# Mutating a minibinder against a MarR family regulator

The target is a MarR family DNA-binding transcriptional regulator from Eubacteriales.

Target sequence: MREIIAEDLLTFLPAFYKKLMKGISITGISKQQLWLLHLVENYDEKPMSYYSEKMMIPKSNLTSISEKLIQDGLIERVFDPKDRRVILLKITEKGRAFLKECKQKSKQDILKKLEVLDENDIKKLGQLFDELKIIFNKLD

Starting minibinder sequence: MKYRVYVYHFFDEDDDEHVVNLIVIIDGKAFFGNLTADLAVLYFPKNVTPEEDRLFMRIAQKVMDFVKENKDLEPDEFKRRLKELVKSLN

Modelled complex:
């Protein structure tokens, strides 16, 4: 039983997530740009090297990704007050609003995909997720 | 520090790419990664020590390097070589 659960966590859940997210378009930015924006929101005011390390991409790629986000006003460069030669990335209010809008659009697209399920299936899925949340909270 | 590395590989036919899902258990804490040649998405548990961060990042980097270096392999060969890498990590 535990082996089957581990297999499903590694196979079914990622595949299920991929299927749910298929066709959901984040308009205007790439996957790398969206992920960088997410990292800056969660780990605000860090050096660019911090983000390139967390994304496992070359610094030159991060520079290019960040330039588009800065141009769009979603993040900004800020001097480190302790060392003005160090540039930090900071999320803007527009950047936070953009991420919130992306989440709302994704939610609406997922809701459309769930429309193929009948009310009984929706109730079952809701119960399963409630039980999963309780059980998985113990893993923390 | 005790740790174990688990991976699962599949080939995403829609995106024509190898996907590696990574789980590393370090002293009972679960670290996660979803790795493709173009992007690593990493998830950290709460209260990560610097030592745990470095260990997870080192393991994730080795797997990411493998994914990038072998991005054009056929799925069965990719999976076989990935198993060899994970064996060496554990």
């Amino acid at each position: 039983m535990r082996e089957i659960i581990a297999e499903d966590l590694l196979t079914f859940l990622p595949a299920f997530y991929k299927k749910l997210m298929k066709g959901i378009s984040i308009t205007g930015i790439s996957k790398q740009q969206l992920w960088l924006l997410h990292l800056v929101e969660n780990y605000d005011e860090k050096p660019m090297s911090y983000y390139s390390e967390k994304m496992m991409i070359p610094k030159s790629n991060l520079t290019s990704i960040s330039e588009k986000l800065i141009q769009d006003g979603l993040i900004e460069r800020v001097f480190d007050p302790k060392d003005r030669r160090v540039i930090l990335l900071k999320i803007t209010e527009k950047g936070r609003a953009f991420l919130k809008e992306c989440k709302q659009k994704s939610k609406q697209d997922i809701l459309k995909k769930l429309e193929v399920l009948d009310e009984n299936d929706i109730k079952k899925l809701g119960q399963l997720f409630d039980e999963l949340k309780i059980i998985f909270n113990k893993l923390d | 520090m005790k740790y174990r590395v688990y991976v699962y590989h599949f080939f995403d036919e829609d995106d024509d790419e190898h996907v590696v899902n990574l789980i590393v258990i370090i002293d009972g804490k679960a670290f996660f990664g979803n790795l493709t040649a173009d992007l690593a998405v990493l998830y950290f548990p709460k209260n990560v020590t610097p030592e745990e961060d470095r260990l997870f990042m080192r393991i994730a980097q080795k797997v990411m390097d493998f994914v990038k270096e072998n991005k054009d392999l056929e799925p069965d060969e990719f999976k076989r070589r990935l198993k060899e890498l994970v064996k060496s990590l554990n």

Every structure here is predicted, and every binding outcome is inferred from those predictions rather than measured.

1. The mutation D14→T is predicted to weaken binding. In the starting design, binder loop residue D14 forms a salt bridge with target K22. Threonine has no charge to pair with the lysine, which may explain the loss, although the variant cannot be placed reliably on the target. The starting design remains the parent, the best design so far and the basis for the next trial.

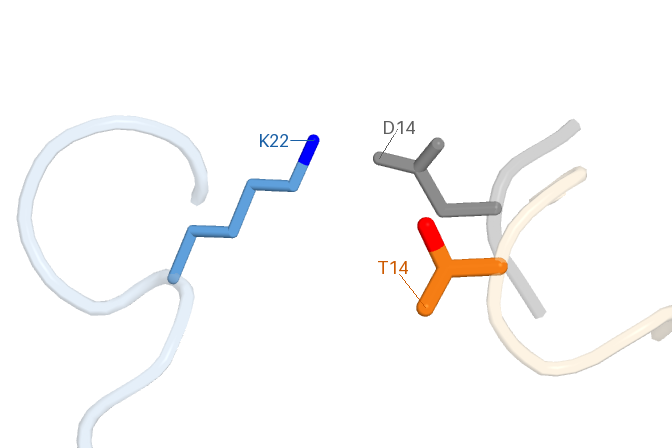
The binder's D14→T mutation beside target K22, with the old side chain in gray, the new one in orange and the target residue in blue. The close-ups each come from a single predicted structure, whose polar contacts are dashed; the text counts only contacts that most of the models share.

2. L42→K/K46→H comes out behind in the prediction. Binder L42, on strand 4, lightly brushes target W35, K54 and M56, while binder K46, in a loop, just reaches target D140. The variant's binding geometry is uncertain. A new lysine near target K54 could be repelled, but either mutation may be responsible, and both are dropped.

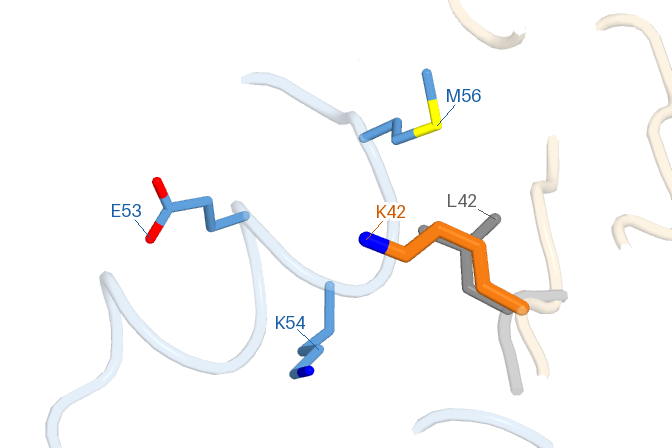
L42→K with target E53, K54 and M56.

3. With I23→L/Q61→K, predicted binding is stronger. On binder strand 2, leucine rests against target L10 as isoleucine does in the parent, and on helix 1, residue 61 only grazes target M56 in either form. These similar contacts do not explain the gain or show which mutation supplies it. The double mutant becomes the parent.

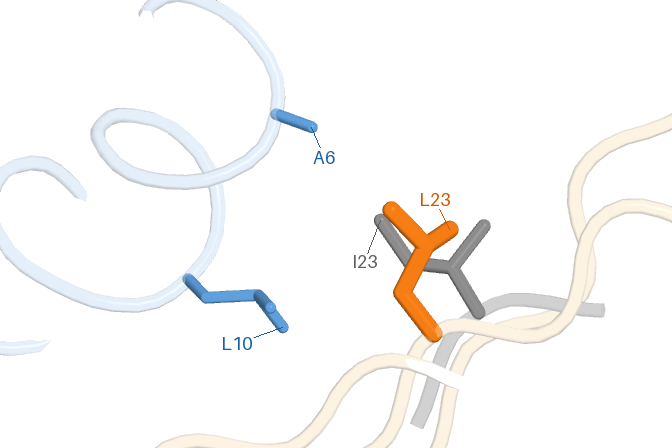
I23→L with target A6 and L10.

4. D53→I is predicted to impair binding severely. The parent's D53, on helix 1, makes a salt bridge with target K54, whereas the variant has no dependable modelled position on the target. A hydrophobic side chain here probably leaves the lysine without its charge partner. The parent keeps D53.

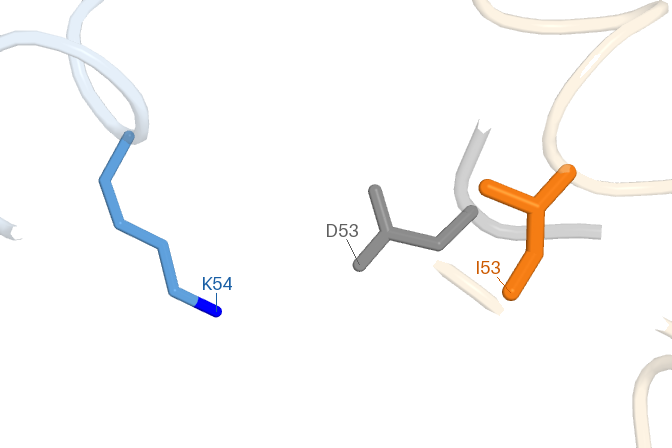
D53→I beside target K54.

5. V41→Q is predicted to improve binding. Both valine and glutamine at this strand 4 position lie against target W35. With glutamine, binder Y43 also settles against W35, while binder A40 eases away from target M56. The slender, flexible side chain may cover the tryptophan while leaving room for its neighbours to approach. Q41 is carried forward in the new parent.

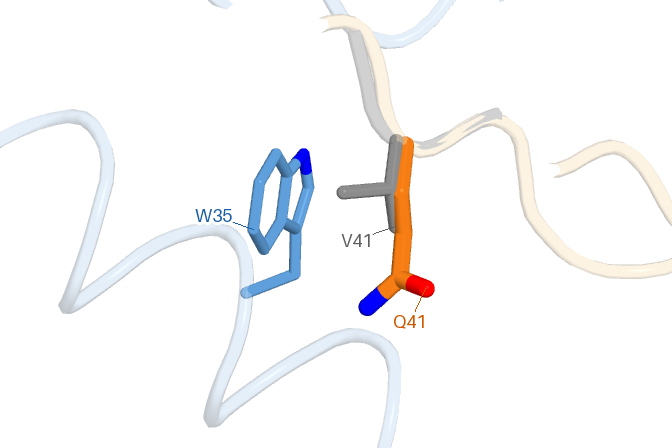
V41→Q beside target W35.

6. Y8→G comes out ahead in the prediction. Binder Y8, on strand 1, lies against target L10 and T11, which glycine hardly reaches. In exchange, binder F10 gains contact with target P14 and A15, and binder D14 presses against target K22. Removing the bulky ring may let this part of the binder sit better on the target helix, so a residue that makes contacts can still be in the way. This variant becomes the parent.

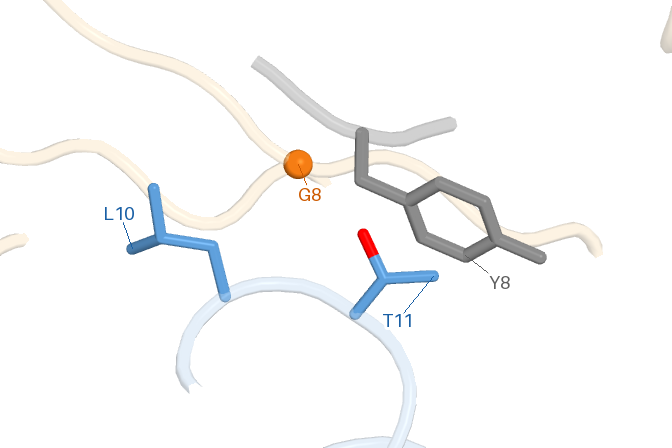
Y8→G with target L10 and T11.

7. For F10→W/A40→M, predicted binding is much weaker. Binder F10 covers target P14, A15 and K18, and tryptophan trades P14 for target T11. On strand 4, the small binder A40 skims target W35, K54, M55 and M56, whereas methionine presses on M56. Binder V19 loses its contact with target K18, and the hydrogen bonds from binder N21 to target L10 and from binder D38 to target Q32 disappear. The added bulk may shift the binder, though the two mutations cannot be separated here. Neither is kept.

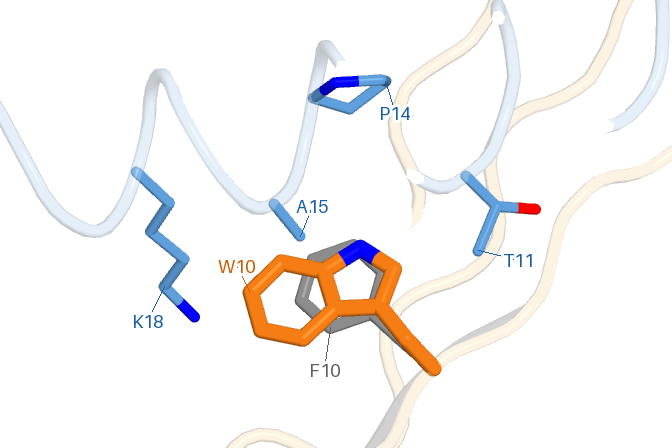
F10→W with target T11, P14, A15 and K18.

8. D12→Q/D38→Y is predicted to be harmful. Binder D12, on strand 1, forms salt bridges with target K18 and K22, while neutral glutamine only leans against K18. Binder loop residue 38 keeps its hydrogen bond to target Q32, as a bond made through the backbone can survive a change of side chain. The lost charge is the likelier cause, although it is not tested alone. The parent stays as it is.

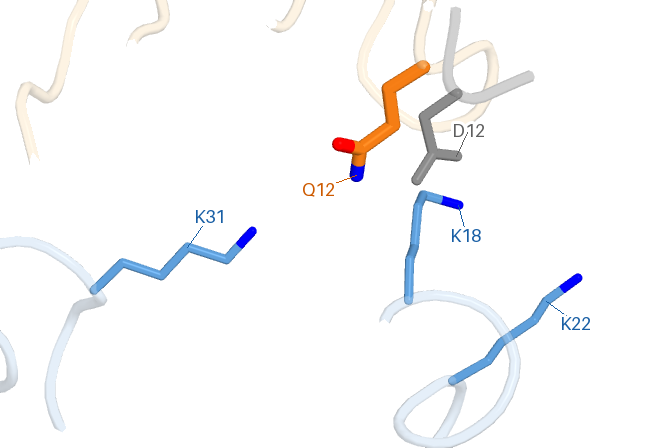
D12→Q with target K18, K22 and K31.

9. Y43→F leaves predicted binding about the same. Either ring at this strand 4 position rests on target W35, which suggests that the aromatic surface makes the contact and the tyrosine hydroxyl adds little. With no clear gain, the parent retains Y43.

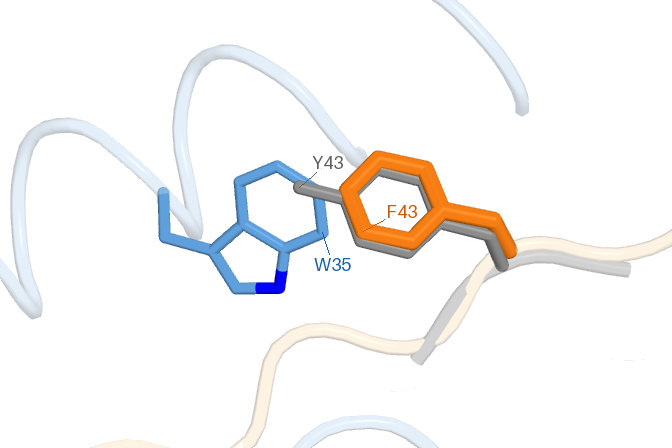
Y43→F beside target W35.

10. F10→Y/Q41→F falls far behind in the prediction. Tyrosine at binder position 10 still covers target P14 and A15 but loses target K18, and phenylalanine at position 41 takes over the contact with target W35. Elsewhere, binder V19 parts from target K18, binder L39 parts from W35, and the backbone of binder D38 loses its hydrogen bond to target Q32. Either larger side chain could be displacing its neighbours, and the pair is discarded.

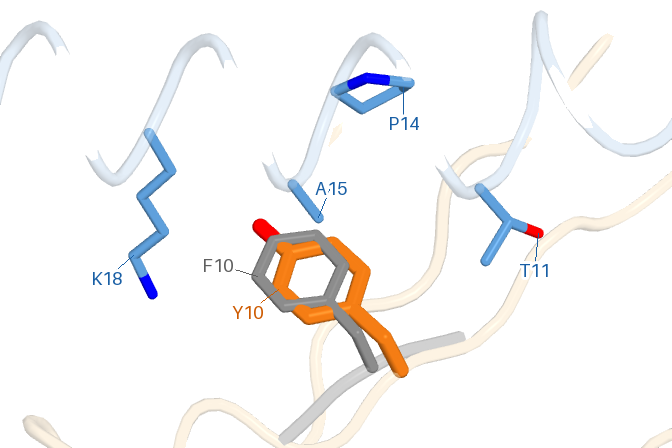
F10→Y with target T11, P14, A15 and K18.

11. L42→V is predicted to be harmless but brings no clear gain. In the current parent, binder L42 lies against target M56, whereas valine meets target K54. Binder A40 gains a contact with M56 as binder A60 loses one. These exchanges appear to balance, suggesting that the position tolerates a smaller hydrophobic side chain. The parent keeps L42.

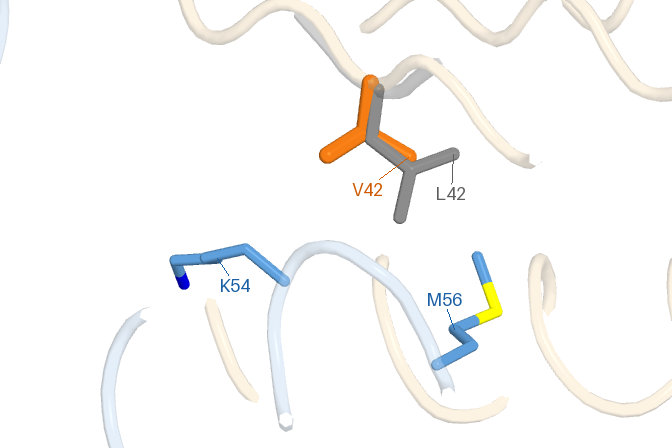
L42→V with target K54 and M56.

12. D15→W/A40→L is predicted to weaken binding. Binder loop residue D15 forms a salt bridge with target K18, which tryptophan only grazes. Leucine at binder position 40 contacts target M55 and M56 more closely than alanine does, and binder K61 also meets M56, but binder L42, A60 and M64 all lose their hold on it. The missing charge, crowding around the methionine or both could account for the result. Neither mutation is carried forward.

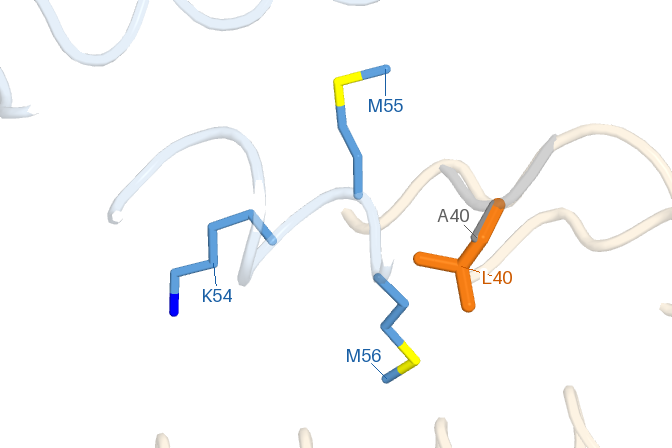
A40→L with target K54, M55 and M56.

13. With Q41→F alone, predicted binding is much weaker. Phenylalanine still contacts target W35, but binder L39 no longer does. The backbone hydrogen bond from binder D38 to target Q32 is lost, as is the salt bridge from binder D14 to target K22. A rigid ring seems to fit here only at the expense of other contacts. This mutation is enough to produce a large loss like that in trial 10, leaving the effect of F10→Y unresolved. Q41 stays.

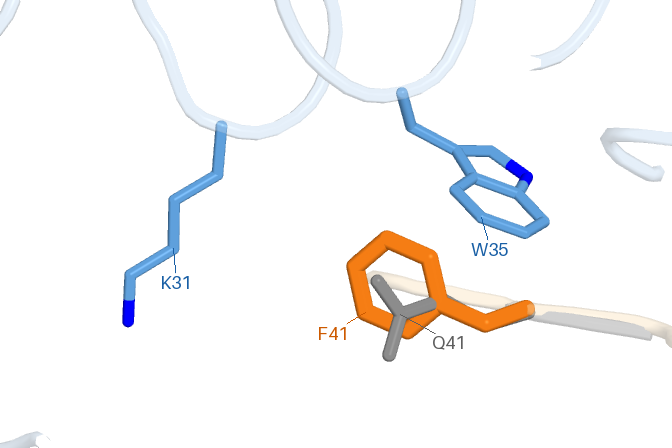
Q41→F with target K31 and W35.

14. V7→S comes out about level with the parent in the prediction. Valine and serine at this strand 1 position both make only glancing contact with target L10, so the change in polarity probably has little bearing on the interface. The parent keeps V7.

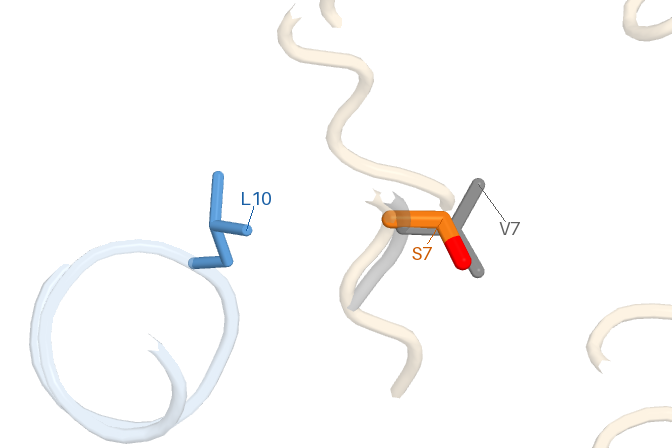
V7→S beside target L10.

15. A40→E is predicted to be very harmful. Binder A40 sits just within reach of target W35, K54, M55 and M56, and glutamate presses against M56. The contacts alone do not explain so large a loss. One plausible reading is that a longer, charged side chain must shed water to enter a tight and largely nonpolar space. Alanine is retained.

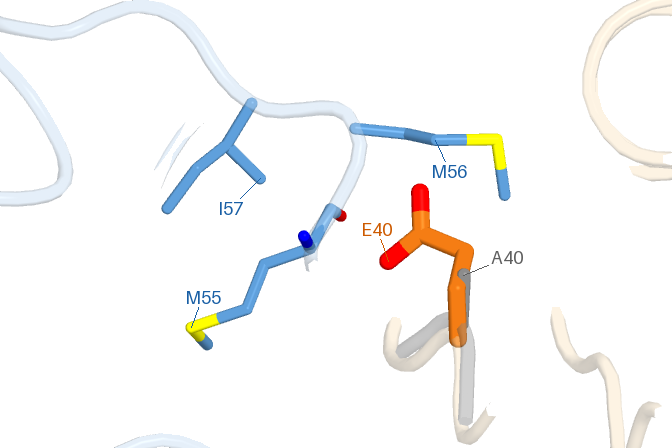
A40→E with target M55, M56 and I57.

16. D12→E/A60→F is predicted to impair binding greatly. In the parent, binder D12 pairs with target K18 and K22, and binder A60, on helix 1, rests against target M56. The variant's placement is too uncertain for its contacts to be read. Glutamate preserves the charge, which makes crowding by phenylalanine an attractive explanation, but the longer acid could also contribute. Both mutations are dropped.

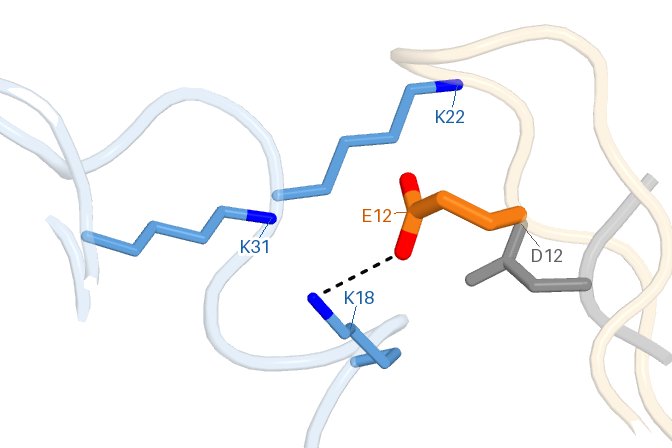
D12→E with target K18, K22 and K31.

17. M64→V makes little difference to predicted binding. Valine on binder helix 1 contacts target M56, as methionine does. Binder K61 gains a contact with M56 while binder L42 and A60 lose theirs, which suggests that this patch accepts more than one packing arrangement. The parent is unchanged.

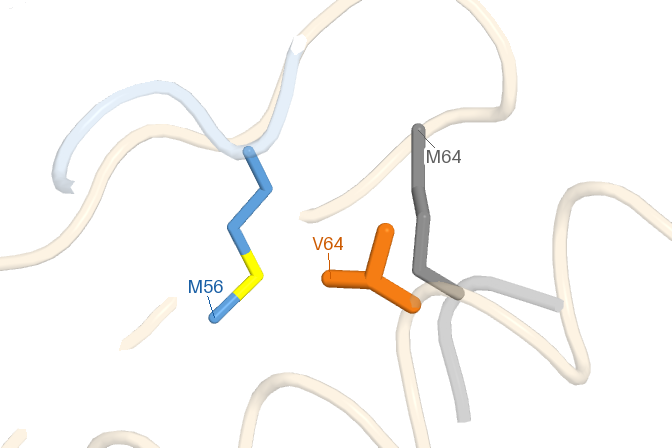
M64→V beside target M56.

The best design overall is the parent established in trial 6. It carries Y8→G/I23→L/V41→Q/Q61→K, comes out far ahead of the starting design in the prediction, and has a confidently modelled interface.

Final sequence: MKYRVYVGHFFDEDDDEHVVNLLVIIDGKAFFGNLTADLAQLYFPKNVTPEEDRLFMRIAKKVMDFVKENKDLEPDEFKRRLKELVKSLN

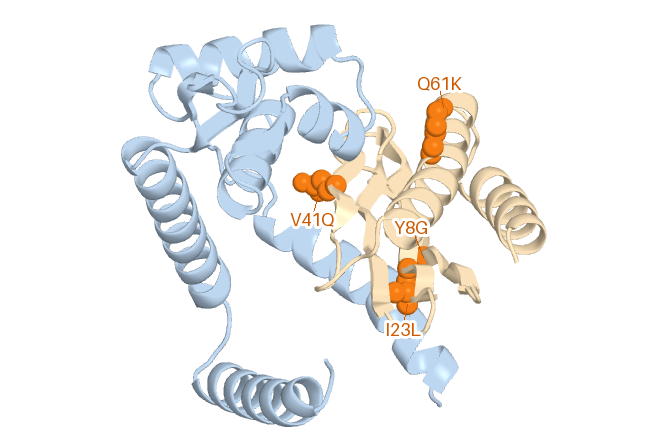
The whole final complex, with the target in pale blue, the binder in pale orange and the side chains that differ from the start as orange spheres.

The predictions favor a binder that meets this target's lysines with acidic side chains. Binder D12, D14, D15 and E17 gather around target K18 and K22, and binder D53 pairs with target K54. An uncharged replacement weakens predicted binding at position 14 and does so sharply at position 53. The evidence at positions 12 and 15 points the same way, but comes only from paired mutations.

Along the target helix from L10 to K18, the favored binder has a minimal residue at position 8, with F10 covering target P14 and A15, V19 against target K18, and N21 hydrogen bonding to the backbone of target L10. Binder L23 offers L10 a hydrophobic partner, although its predicted benefit cannot be separated from that of binder K61.

Around target W35, the predictions prefer glutamine at binder position 41 to valine, and greatly prefer it to phenylalanine. It is flanked by binder L39 and an aromatic ring at position 43, where tyrosine and phenylalanine serve about equally. The nearby backbone hydrogen bond from binder D38 to target Q32 appears worth preserving, since several of the large predicted losses coincide with its disappearance.

At target M56, the predictions favor a nonpolar surround from binder L42, M57, A60 and M64, with valine tolerated at 42 or 64 and a small alanine at 40. They argue against glutamate at 40 and, less certainly because the mutations come in pairs, against lysine at 42 and extra bulk at 10, 40 or 60. Across the interface, they favor side chains that leave their neighbours' contacts intact over larger ones that cost contacts elsewhere.